Reshaping a minibinder against profilin

The target was profilin, an actin-binding protein, with this sequence: MSWASYVENLMSDGSCQDAAIVGCTAEAKYVWGAQEGGTFANITPTEIDVLVGKDRQSFFTNGLTLGSKKCSVIRDNLTTEGDWTMDIRTKSQGGEPTYNIAVGKATKTLIMVKGKEGIHGGQLNKKTYTMAEYLRRSGY

The starting binder was a 77-residue minibinder: QRFFRSFGSPEGRRVLRAAFGMMDYLREQDGASEAELHEFFRKFMKLLQSSDGESVESVLRKLRRLFREFLRARRRQ

Predicted structure:
Amino acid sequence: MSWASYVENLMSDGSCQDAAIVGCTAEAKYVWGAQEGGTFANITPTEIDVLVGKDRQSFFTNGLTLGSKKCSVIRDNLTTEGDWTMDIRTKSQGGEPTYNIAVGKATKTLIMVKGKEGIHGGQLNKKTYTMAEYLRRSGY
Amino acid sequence: QRFFRSFGSPEGRRVLRAAFGMMDYLREQDGASEAELHEFFRKFMKLLQSSDGESVESVLRKLRRLFREFLRARRRQ
């Protein structure tokens, strides 16, 4: 199966404006697949390092970026056994809406989705958790 | 259980365990390919997305129906 087909799966219910599968191991630290025209396609290795890094505190104070878009971290359980998810929200720039983002971690990958306006973070969290569990069982 | 918040309870985990058990059965007992397992998983994800707010038992009933229909379709080939 292509990584594009996993992105299509994540996008298929219409709740998300963006989705990506992102490699997080040293040898494959880049976007493996992402929704065309979305910001996740521009995620950098440095941004991935922040997400999976040992420092689980600084991003609560300083925020982080995803594809150069500034974000706040709402909840971090990415390294918490049995959860492996992180809840993030975009910061408003110029009065635009904020959007919820969920990240789920499998073995080698991060599964990321950004909701449309008004889509709750819990719904996105469930989606990334479920896909991450599937990929983890498949060795990714 | 402090870390499985997406489904809010051990009952939510029952749904996931059932679905992955069905996929194990399809692979090991029914000979499903990885492409067929991915198709089952895709349908499972749609079921979860359309079942927000339903009881675990209602979701499990729908999942069992999906599984039986998937088996029936494979065996017609």

The site lay mainly on two helical stretches of the target, one carrying S5, Y6 and N9, the other K126, Y129, T130, M131, E133, Y134 and R137, with loop residues such as M1 and D13 alongside. The binder met it chiefly through helices 1 and 2. All structures and binding outcomes here were computed, not measured. Each step made one or more swaps in the incumbent, the best design so far, and only an improvement replaced it.

Step 1 was D24Y/F41V. Binder D24, in helix 1, only grazed target R137, while binder F41, in helix 2, rested against target T130, M131 and Y134. With the pair in place, the target was predicted to be engaged far worse than by the incumbent. No reliable pose emerged. Valine probably could not cover the surface that the phenyl ring had, although D24Y may have contributed.

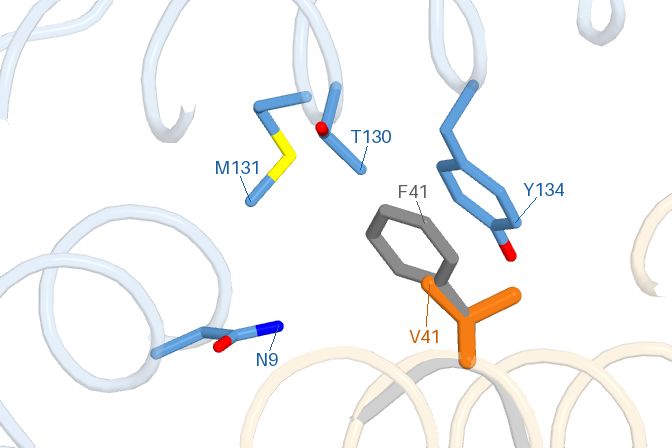
F41V is overlaid on the earlier pose, with the old side chain gray, the new one orange and target N9, T130, M131 and Y134 blue. In every panel, a dashed line is a polar contact in that particular model; a bond that most other predictions lack is treated as absent in the text.

Step 2, S6D, changed a binder loop serine that had no lasting contact with the target. In simulations of the complex, the variant was predicted to bind about as favorably as the incumbent. The aspartate found no steady partner either, which probably explained why its charge mattered little.

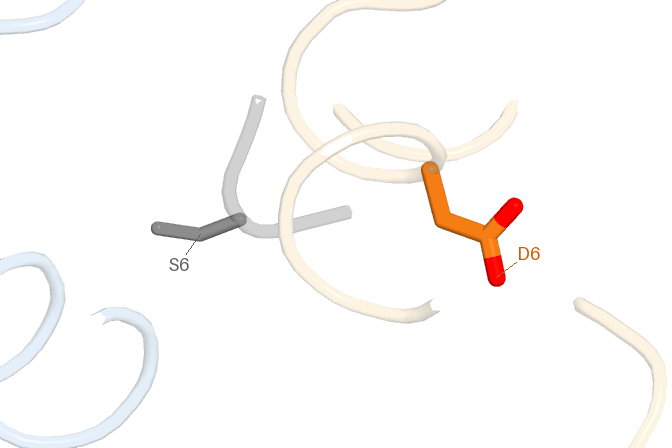
S6D is shown with the old binder laid onto the new pose and no target residue near enough to draw.

Step 3 was R42S, in helix 2, where the arginine lay against target N9. With this swap, predicted binding fell. The serine formed a hydrogen bond to N9, and binder M45 gained contact with target T130. The lost packing apparently mattered more. A new hydrogen bond often gains little, because both partners must give up bonds to water.

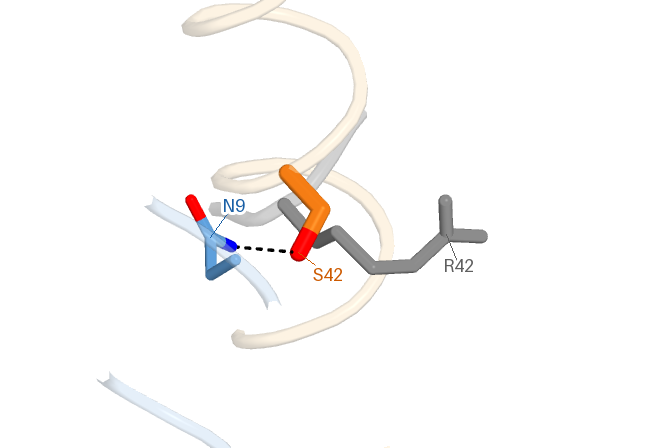
R42S is shown beside target N9.

Step 4, F20Y, added a hydroxyl to a helix 1 ring that sat against target E133, Y134 and R137. The binder's modelled hold loosened sharply. With no dependable pose, the cause remained uncertain, but the hydroxyl may have lacked room or been buried without a partner.

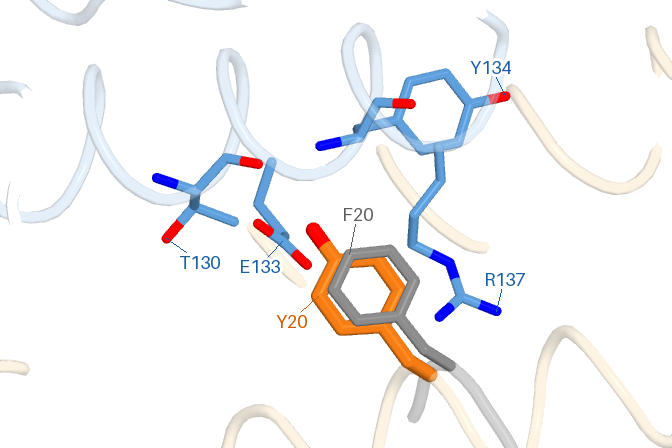
F20Y is shown among target T130, E133, Y134 and R137.

Step 5 was L16R, at a helix 1 leucine that touched target Y129. With arginine there, the target was predicted to be engaged worse than by the incumbent. The arginine kept that contact, hydrogen-bonded to Y129 and formed a salt bridge with target E133, while binder M45 reached target T130. However, binder D52 lost its salt bridge to target K126. That loss, or the cost of partly burying a charge, may have outweighed the gains.

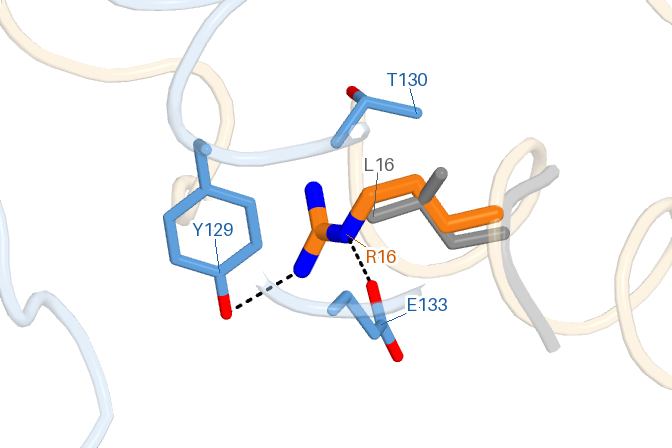
L16R is shown with target Y129, T130 and E133.

Step 6, M45H/Q49E, altered helix 2, where M45 met target M131 and Q49 met target D13. The variant was computed to bind far less favorably than the incumbent. It could not be placed with confidence. Histidine is more polar and less flexible than methionine, and glutamate could have repelled D13, so either swap might have been responsible.

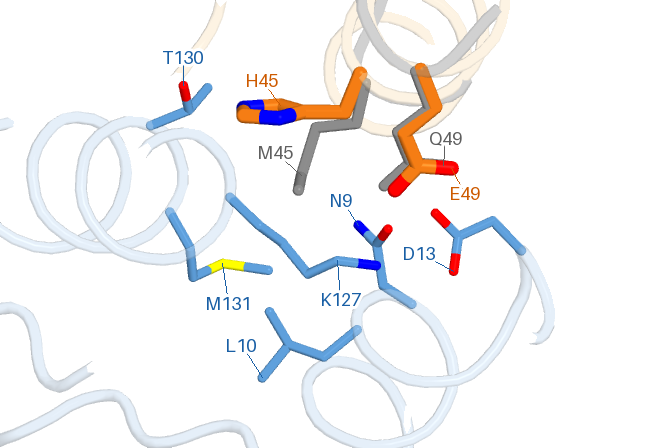
M45H/Q49E is overlaid on the earlier pose near target N9, L10, D13, K127, T130 and M131.

Step 7 was F4L, at a binder loop residue without a steady target partner. Predicted binding stayed about level, and the swap was not kept. The leucine leaned on target K126, but the salt bridge from binder D52 to that lysine disappeared, so the effects may have cancelled.

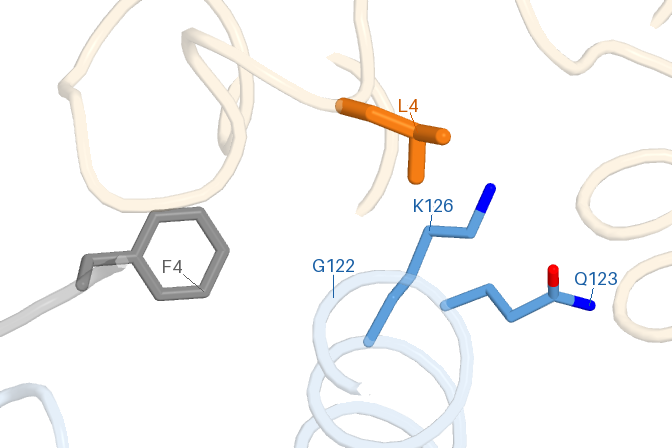
F4L is shown near target G122, Q123 and K126, with the old binder laid onto the new pose.

Step 8, M45Y/Q49K, returned to the helix 2 residues touching target M131 and D13. The computed hold on the target loosened greatly, and no trustworthy pose was found. Lysine could in principle have paired with D13, so repulsion from that aspartate could not explain this result. A polar ring at binder position 45 was a suspect shared with step 6, though neither step isolated it.

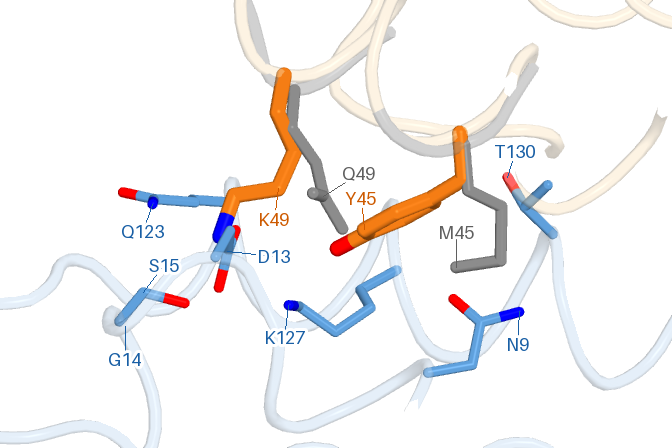
M45Y/Q49K is overlaid on the earlier pose near target residues including N9, D13, K127 and T130.

Step 9 was S6M/M45L. Binder S6 had no stable contact, and binder M45 lay against target M131. With both swaps, predicted engagement was worse than the incumbent's. The new methionine found no partner, and the leucine touched target N9 and T130 instead of M131. Binder L16 and K46 also picked up target T130 and S12, respectively. Branched leucine perhaps lacked the reach to meet M131, although an effect of S6M could not be excluded.

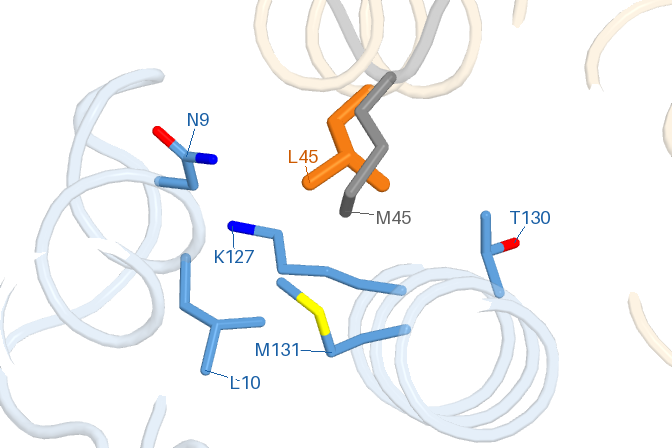
M45L is shown with target N9, L10, K127, T130 and M131.

Step 10, F7A, removed a binder loop ring that rested on target K126. In simulations, the variant was predicted to bind more favorably than the incumbent, and it took over from the starting design. The alanine sat against target Y129. Its small side chain may have let the loop settle more comfortably along the target helix.

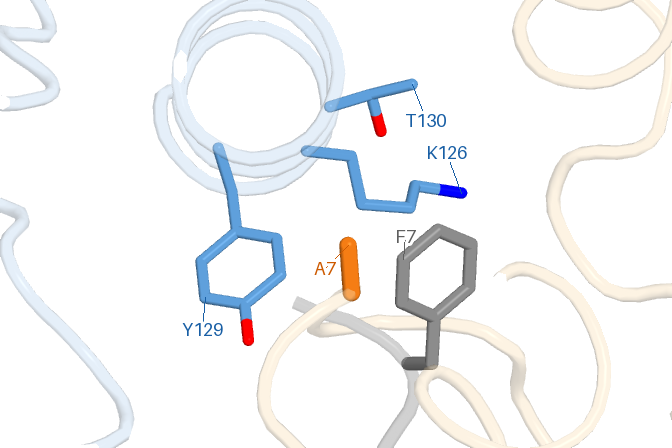
F7A is shown with target K126, Y129 and T130.

Step 11 added F4L/G12F to that design. The backbone of binder F4 now hydrogen-bonded to target K126, while G12, in helix 1, had no consistent contact. With the pair in place, predicted binding rose, and both swaps were carried forward. The leucine made no lasting contact, whereas the new phenylalanine lay against K126. A ring can pack well along the hydrocarbon stem of a lysine, which made G12F a plausible source of the gain, but it was never tested alone.

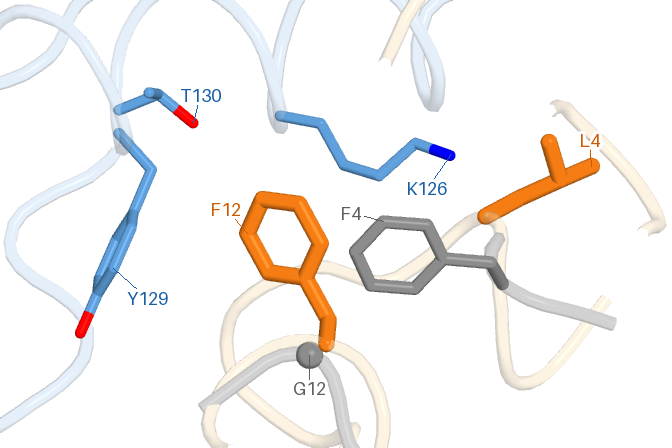
F4L/G12F is shown near target K126, Y129 and T130, with the old binder laid onto the new pose.

Step 12 was M23A, at a helix 1 methionine that met target Y134. With this swap, the modelled hold loosened. The alanine had no steady contact with the target, suggesting that the long nonpolar side chain had usefully covered part of the tyrosine ring.

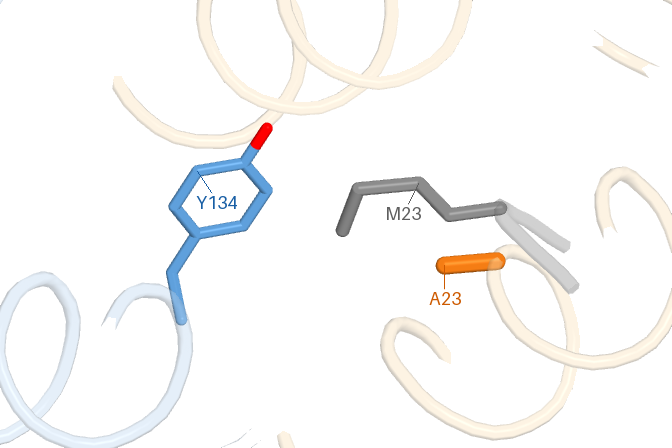
M23A is shown beside target Y134.

Step 13 was R13E/L48R. Binder R13, in helix 1, hydrogen-bonded to the backbone of target G82, and binder L48, in helix 2, just brushed target T130. The target was predicted to be engaged far worse than by the incumbent. There was no reliable pose to inspect. Glutamate could not have replaced arginine as a hydrogen bond donor, and a charge at position 48 may have disturbed nonpolar packing, but the two effects were inseparable.

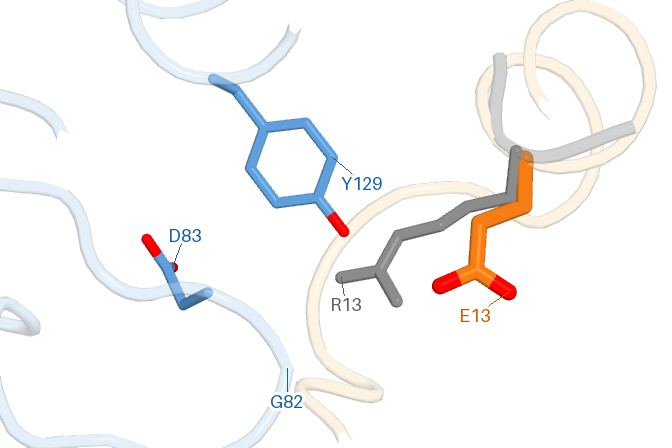
R13E is overlaid on the earlier pose near target G82, D83 and Y129.

Step 14 tried S6D again, now that this binder serine rested against target K126. In simulations, the variant was predicted to bind about as favorably as the incumbent, so the serine stayed. The aspartate only skimmed target G122 and K126. Having an opposite charge nearby was evidently not enough to produce a salt bridge.

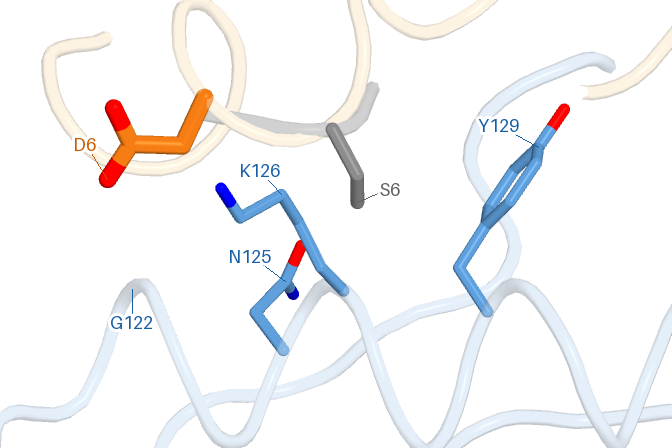
S6D is shown with target G122, N125, K126 and Y129.

Step 15 was L4I/F41R. Binder L4 had no regular partner, while binder F41 still covered target T130, M131 and Y134. With these swaps, predicted binding fell steeply, and the binder could not be reliably positioned. As in step 1, losing the phenyl ring was the likelier cause, here with a charge in its place, though both steps included another swap.

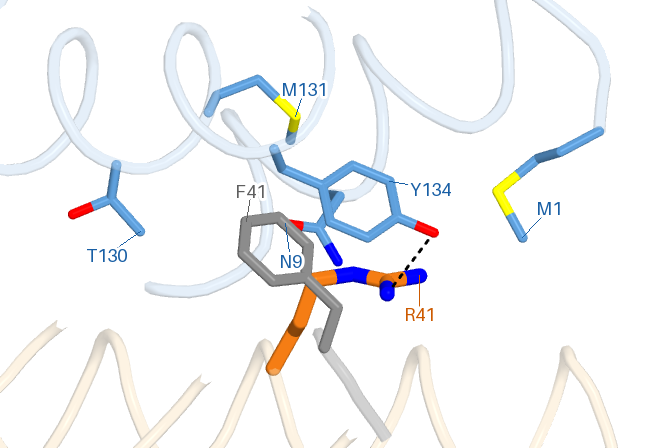
F41R is shown among target M1, N9, T130, M131 and Y134.

Step 16 was Q49A/V56L. Binder Q49 lay against target D13, and V56, in helix 3, had no sustained contact. With the pair, the predicted hold tightened, and the variant became the incumbent. The alanine still touched D13, and the leucine remained off the interface, so the contacts did not explain the gain. Both new residues favor helices more than the old ones, which may have steadied the binder.

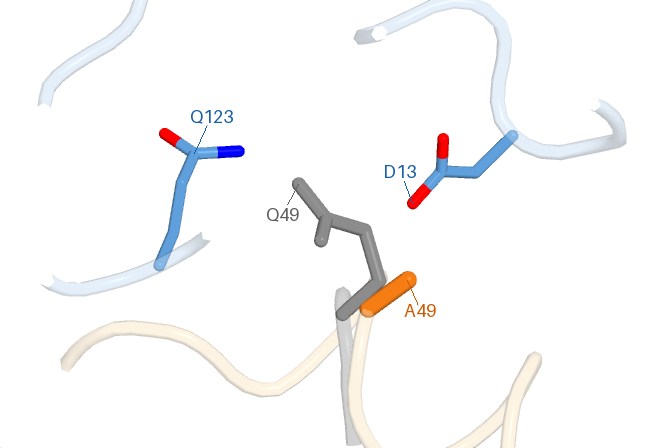
Q49A is shown with target D13 and Q123.

The best design overall carried F4L/F7A/G12F/Q49A/V56L. It was predicted to bind far better than the start, with a confidently modelled interface. Its sequence was: QRFLRSAGSPEFRRVLRAAFGMMDYLREQDGASEAELHEFFRKFMKLLASSDGESLESVLRKLRRLFREFLRARRRQ

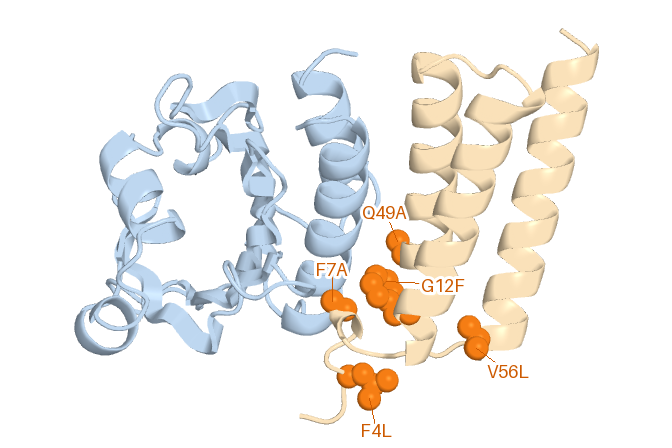
The whole final complex is shown with the target pale blue, the binder pale orange and side chains that differ from the start as orange spheres.

The predictions favored a nonpolar binder face over target Y129, T130, M131 and Y134. That meant leucine at binder position 16, phenylalanine at 20 and 41, and methionine at 23 and 45, although the evidence for 41 and 45 came only from paired swaps. Binder H38, against target M1, S5, Y6 and Y134, and binder F44, against target T130, extended this face but were never varied.

Around it, the predictions favored alanine at binder position 7 and arginine over serine at 42. The best design also had a ring at 12 over target K126 and Y129, alanine at 49 beside target D13, a hydrogen bond from binder R13 to the backbone of target G82, and a salt bridge from binder D52 to target K126. The changes to avoid, by these predictions, were shortening the central side chains or giving them charges or polar groups, even a single hydroxyl at position 20.